# Designing a minibinder for polyketide cyclase WhiE II

The target is polyketide cyclase WhiE II from Pseudonocardia.

Target sequence: MSTDSTAGVPALPAERPAEPVTVVRTDDVSPLPGRGADLRIVLSPRSGGAQEGLLVIATIRPGESVTEHYHPYSEERVTVLGGAMELTVGEHRHEIGPDSSFVIPRGMRHRMTCLGDAPVRAVLTMSPLAPRPEWGHVDTEIT

Starting binder sequence: MEFKLSDDTKVFYDEENKILGVIIDGEEYAYNFNGDDFDKETRLALKNLFYDLIEAYSSGFDEIIEEIAEKIREIFKQ

In silico complex, binder last:
């Protein structure tokens, strides 16, 4: 008898049986070239088997900046865990300390710079995964 | 630093000297991404093609690595 059923409500997706996970050490991942700082894609389809986004560990040392860029297909979320960062979005500047987080909308150019004498340590995520490589990341800074 | 993207394609870079390069079928194509051997637009296009290679590798699109590498080779042949 289904008189009180919620017609049209999809079933709860099935539970996934337990299985081992792959653990990725940041030190085992090569940094990306030419970004101006130490950025490592620690989780992706190729590393750790992430299927729905990327996770990047960033270390931006004094005097360094992550070059200006945008992600055509993905939203980026950033958590600053250490140091102080200057986020530049066009004419807007934000000084961001530890234990703070923000979102960069899809397609928005941004630049991240280390402030002061302590390295910035941050976690960056991007989702969804771009279906084509050229939709993943576009660097816009000429140096 | 150097890393292999596929059987035929490797990427390398020298951050101290600002060199980005790719090795395709044993042949090396490299440039200074802050130098003036190419004009600014070409340097940026090359930098983004290198990032396209890395993105294809990271996301598991191995079958298009050769296509992107060929675009890089074409720029060096101009």

All structures and binding effects described here are computed predictions, and only experiments could confirm them.

## Round 1: Ala56 to Glu

Swapping the binder's Ala56 for Glu was predicted to be very harmful. Ala56, in the first helix, had rested against target Pro133. The variant yielded no reliable complex, perhaps because this nonpolar contact could not accommodate a longer, charged side chain.

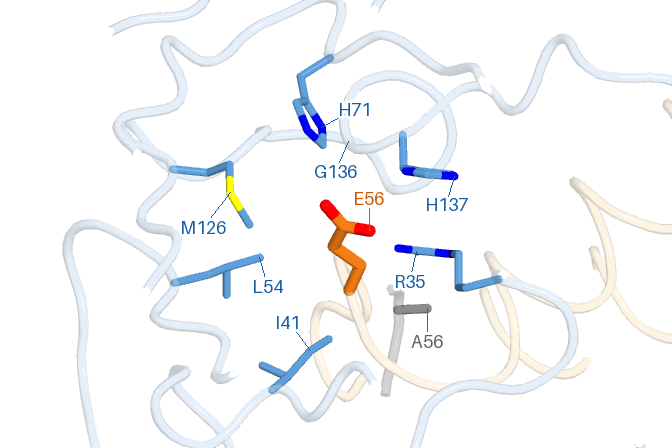
Ala56 to Glu, overlaid on the earlier pose near target Arg35, Gly136 and His137, with the old side chain gray, the new one orange and target residues blue. In every panel, a dashed line is a polar contact in that particular model; the discussion ignores those that don't recur across predictions.

## Round 2: Ile64 to Lys

Changing Ile64 to Lys, in the binder's second helix, was predicted to be helpful. Both side chains lay against target Pro133, a contact that lysine's hydrocarbon stem can preserve. However, the new positive charge sat near target Arg132, and binder Asn34 lost a hydrogen bond to target Thr143, so the contacts did not explain the gain. Lys64 was carried forward.

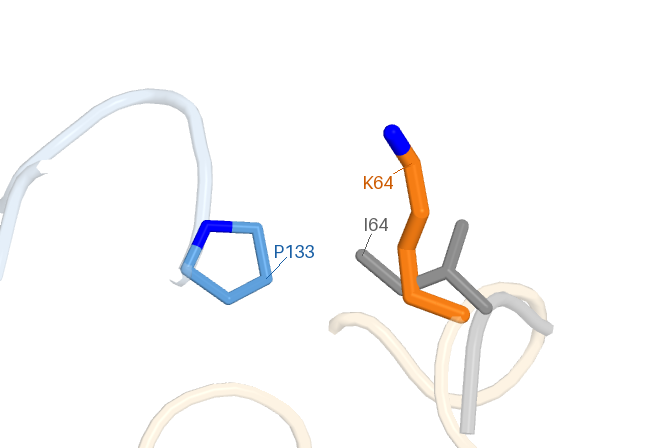
Ile64 to Lys beside target Pro133.

## Round 3: Leu44 to Met and Lys47 to Tyr

Together, Leu44 to Met and Lys47 to Tyr were predicted to be very harmful. In the binder's first helix, Leu44 had touched target Asp139, while Lys47 had formed a salt bridge with it and a hydrogen bond to the target's Gly34 backbone. No dependable binding arrangement emerged. Losing the charge pair was a plausible cause, but neither swap was tested alone.

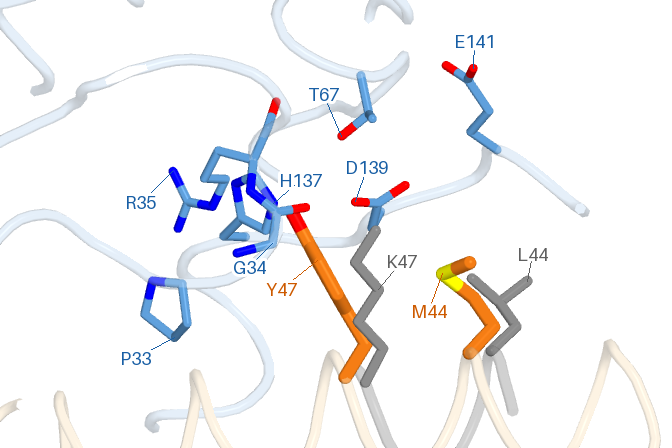
Leu44 to Met and Lys47 to Tyr, overlaid on the earlier pose near target Gly34, Thr67 and Asp139.

## Round 4: Leu44 to Thr

The prediction for Leu44 to Thr alone was also very harmful, and the binder could not be placed with confidence. Threonine is shorter and more polar than leucine, and may have failed to supply the same contact with target Asp139.

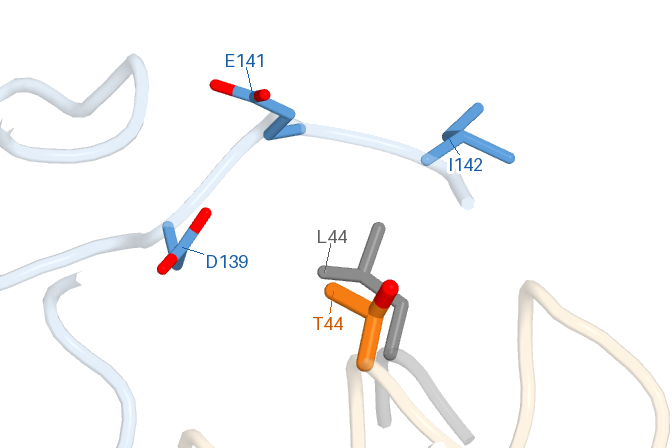
Leu44 to Thr, overlaid on the earlier pose near target Asp139, Glu141 and Ile142.

## Round 5: Leu44 to Arg

Leu44 to Arg was predicted to do great harm as well. Arginine might in principle have paired with target Asp139, which leucine had touched, but the model found no credible complex. An opposite charge nearby was apparently no substitute for leucine's fit.

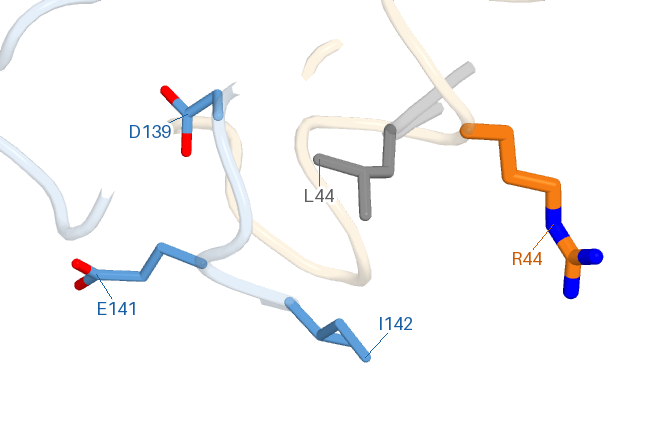
Leu44 to Arg, overlaid on the earlier pose near target Asp139, Glu141 and Ile142.

## Round 6: Lys47 to Ala and Phe61 to Leu

Combining Lys47 to Ala with Phe61 to Leu was predicted to be very harmful, leaving the binder's position uncertain. Alanine could not reproduce lysine's bonds to target Gly34 and Asp139. Leucine removed an aromatic ring, in the loop between the binder's helices, that had lain against target Pro131 and Pro133. Either loss could have been responsible.

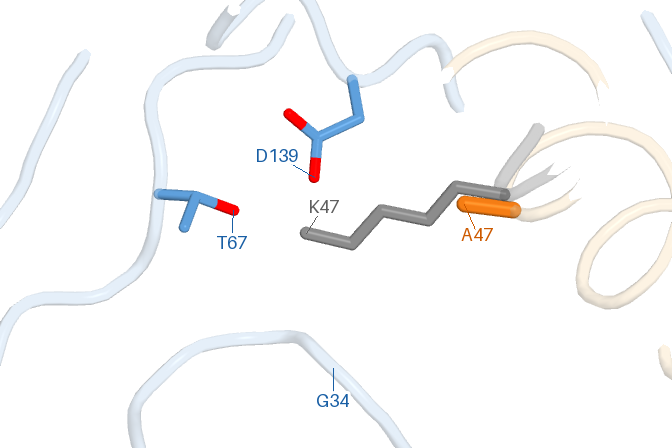
Lys47 to Ala, overlaid on the earlier pose near target Gly34, Thr67 and Asp139.

## Round 7: Leu44 to Phe

Replacing Leu44 with Phe was predicted to be very harmful. Whereas leucine had packed against target Asp139, the ring only grazed Asp139 and Thr140. With small polar, charged and aromatic replacements all faring badly, the site appeared to need leucine's particular size and shape, beyond simple hydrophobicity.

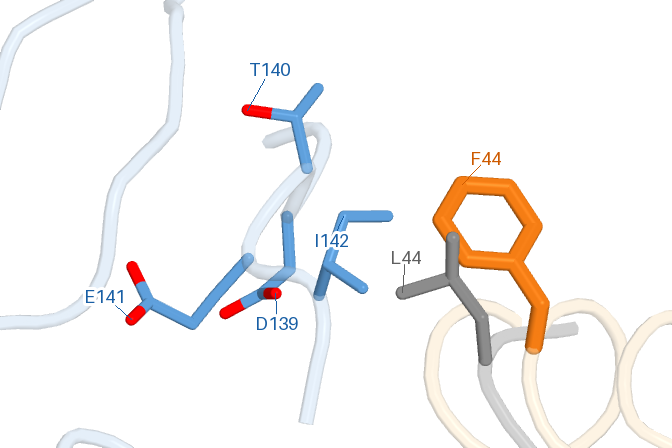
Leu44 to Phe beside target Asp139, Thr140 and Ile142.

## Round 8: Tyr51 to Ser

Tyr51 to Ser, in the binder's first helix, was predicted to be helpful. Tyrosine had hydrogen-bonded to the backbone of target Pro33 and Gly34 and touched Arg35, His137 and Asp139. Serine traded all this for a hydrogen bond to Asp139.

Nearby, binder Leu44 gained contact with target Ile142, and binder Lys47 gained a hydrogen bond to target Thr67. Removing the bulky ring may have let the helix settle more favorably. Ser51 joined Lys64 in the best design so far.

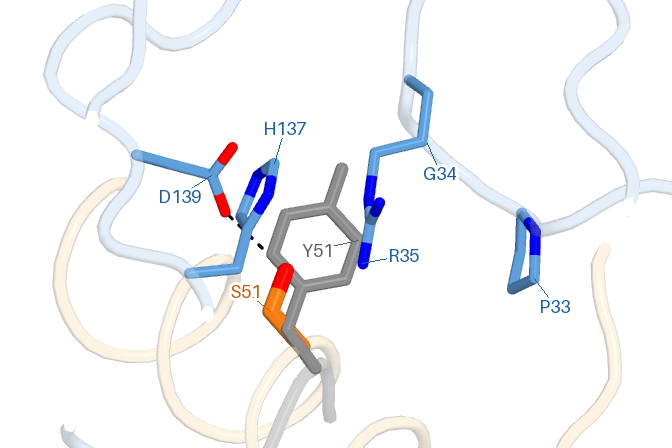
Tyr51 to Ser among target Pro33, Gly34, Arg35, His137 and Asp139.

## Round 9: Ser51 to Asp

A further swap, Ser51 to Asp, was predicted to be harmful. Aspartate formed a salt bridge with target Arg35 and touched His137, but it replaced serine's hydrogen bond to target Asp139 with a close approach of two negative charges. That repulsion probably outweighed the new attraction, and serine stayed.

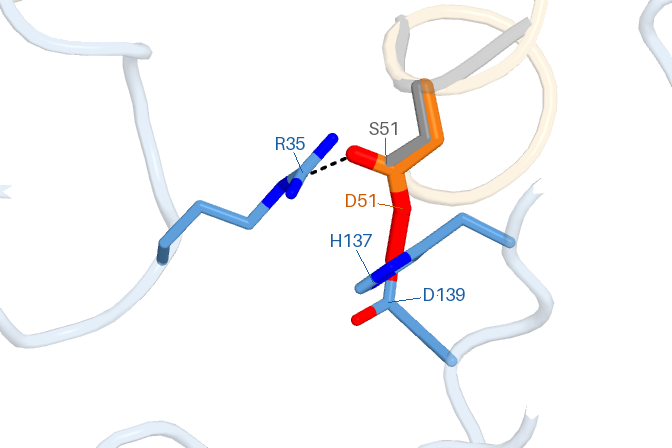
Ser51 to Asp among target Arg35, His137 and Asp139.

## Round 10: Phe33 to Pro and Ser58 to Val

The binder swaps Phe33 to Pro and Ser58 to Val were jointly predicted to be helpful. In a binder loop, Phe33 had contacted target Thr143, whereas proline only brushed Ile142. In the first helix, Val58 retained serine's backbone hydrogen bonds to target Ser44 and Arg46 and added a nonpolar contact with target Ile41.

Binder Glu55 also gained a salt bridge to target Arg35, while binder Ser51 lost its bond to target Asp139. The valine contact offered a plausible explanation, although the two effects were not separated. Both swaps were kept.

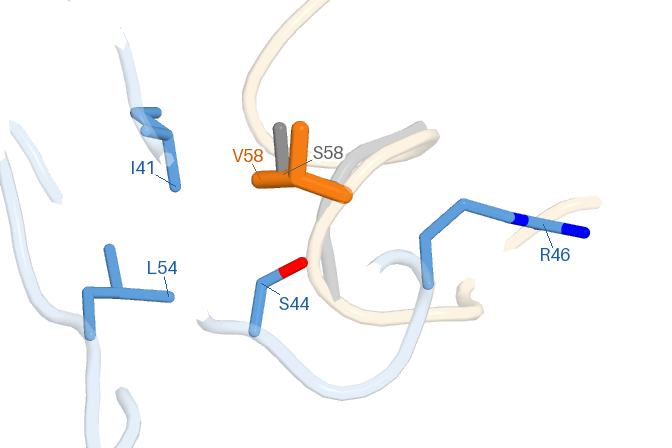
Ser58 to Val beside target Ile41, Ser44 and Arg46.

## Round 11: Glu2 to Val

Glu2 to Val, in the binder's first strand, was predicted to be harmless but no real improvement. Glutamate had only skimmed target Ser30, Pro31 and Pro33, and valine skimmed the first two. So marginal a position probably had little influence, and Glu2 remained.

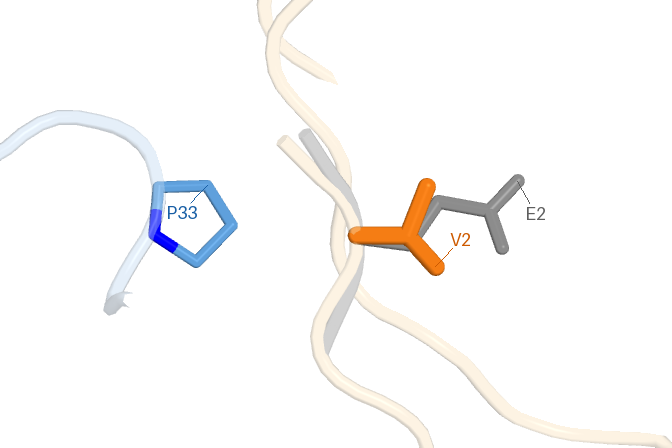
Glu2 to Val near target Pro33.

## Round 12: Pro33 to Ala

Changing the binder's Pro33 to Ala was predicted to be essentially neutral. Both residues lightly touched target Ile142, and alanine also brushed Thr143. Binder Glu55 lost its salt bridge to target Arg35 without evident cost. Proline's rigidity therefore seemed unnecessary, though it stayed in the best design so far.

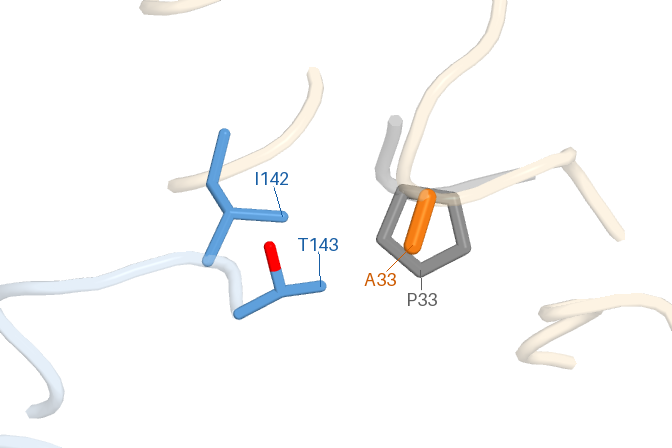
Binder Pro33 to Ala near target Ile142 and Thr143.

## Round 13: Val58 to Ser and Phe61 to Tyr

Harm was predicted when Val58 to Ser was paired with Phe61 to Tyr. Serine kept the backbone bonds but lost the contact with target Ile41. Tyrosine still lay against target Pro131 and Pro133 and added hydrogen bonds to the backbone of Ala130 and Pro131. The result was consistent with a useful role for Val58, but the burial of tyrosine's hydroxyl could also have carried a cost. Neither swap was adopted.

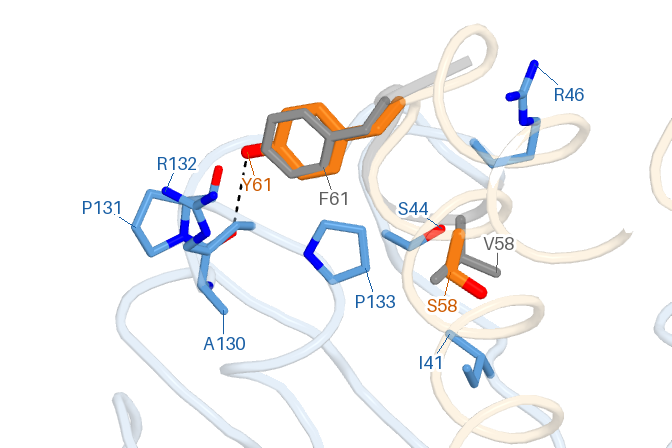
Val58 to Ser and Phe61 to Tyr near target Ile41, Ala130, Pro131 and Pro133.

## Round 14: Phe3 to Ile

Phe3 to Ile, in the binder's first strand, was predicted to be harmless. Isoleucine maintained the contacts with target Ser30 and Pro33 but lost the one with Leu32. A smaller hydrophobic group seemed sufficient here, but it offered no advantage and Phe3 was retained.

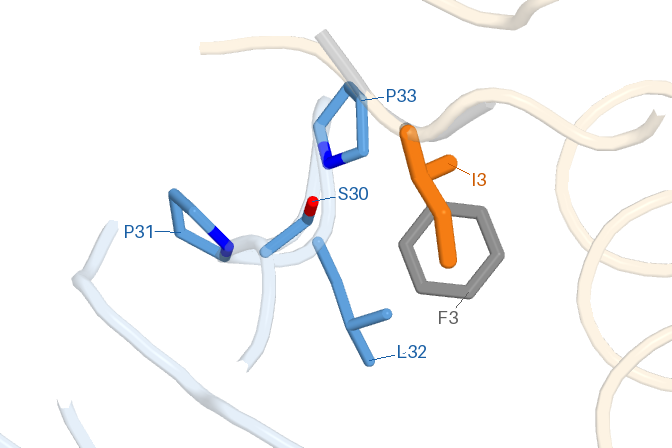
Phe3 to Ile beside target Ser30, Leu32 and Pro33.

## Round 15: Tyr13 to Phe

Swapping Tyr13 for Phe in the binder's second strand made little predicted difference. Either ring rested on target Pro33, suggesting that the hydroxyl was dispensable at this stage. The best design so far kept Tyr13.

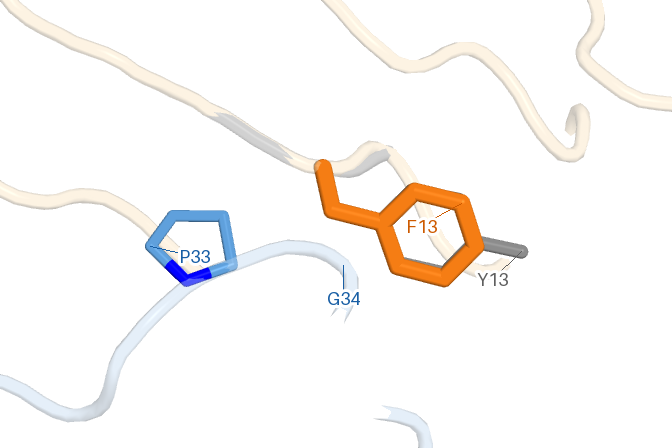
Tyr13 to Phe beside target Pro33 and Gly34.

## Round 16: Tyr57 to Trp

Tyr57 to Trp, in the binder's first helix, was predicted to be harmful and was not kept. Tryptophan preserved both the packing and the backbone hydrogen bond with target Arg46. Elsewhere, binder Ser51 and Glu55 lost their bonds to target Arg35. The larger ring may have shifted the helix, although the local contacts gave no clear explanation.

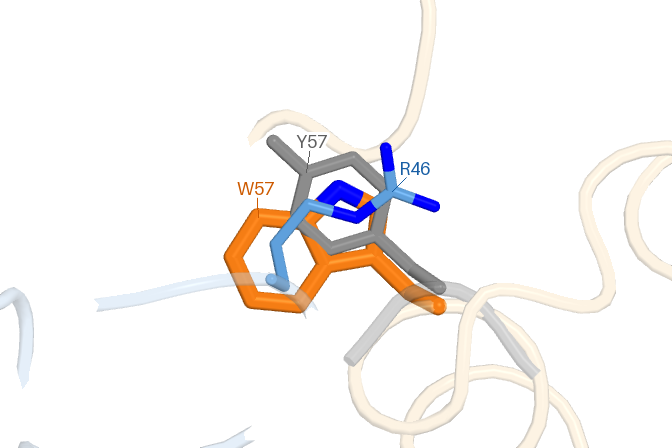
Tyr57 to Trp beside target Arg46.

## The final design

The best design overall came from round 10 and carried Phe33 to Pro, Tyr51 to Ser, Ser58 to Val and Ile64 to Lys. It was predicted to be a large improvement on the start, with a confidently modelled interface.

Final binder sequence: MEFKLSDDTKVFYDEENKILGVIIDGEEYAYNPNGDDFDKETRLALKNLFSDLIEAYVSGFDEKIEEIAEKIREIFKQ

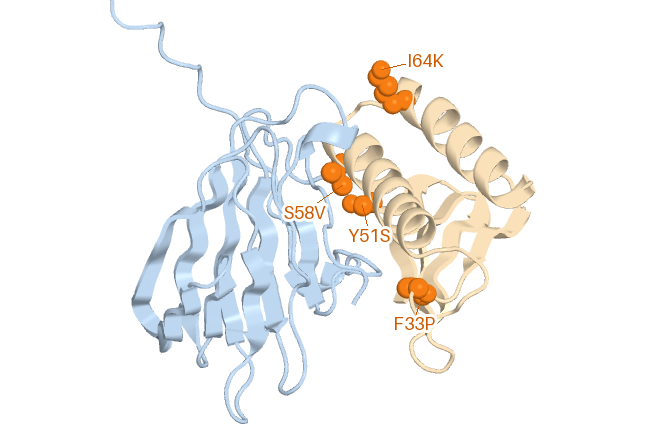
The final complex, with the target pale blue, the binder pale orange and side chains changed from the start as orange spheres.

## What this target wants from a binder

The predictions favored a binder whose first helix carried most of the interface. They called for Leu44 against target Asp139, Thr140 and Ile142, and for a small, neutral, polar residue such as Ser51 between target Arg35 and Asp139. Binder Lys47, which bonded to target Thr67 and nearby backbone groups, and Val58, against target Ile41, also appeared valuable, though neither was changed in isolation.

Nonpolar surfaces suited the target's prolines. Binder Ala56, Phe61, Ile68 and the stem of Lys64 gathered around target Pro133, while binder Phe3, Tyr13 and Leu20 covered target Pro33. Target Arg46 was held by the ring of binder Tyr57, backbone hydrogen bonds and a salt bridge from binder Asp62.

In the binder, the predictions argued against replacing Leu44, introducing acidic residues at 51 or 56, and using large rings such as Tyr at 51 or Trp at 57. Positions 2, 3, 13 and 33 tolerated modest changes, with no predicted gain from those swaps alone.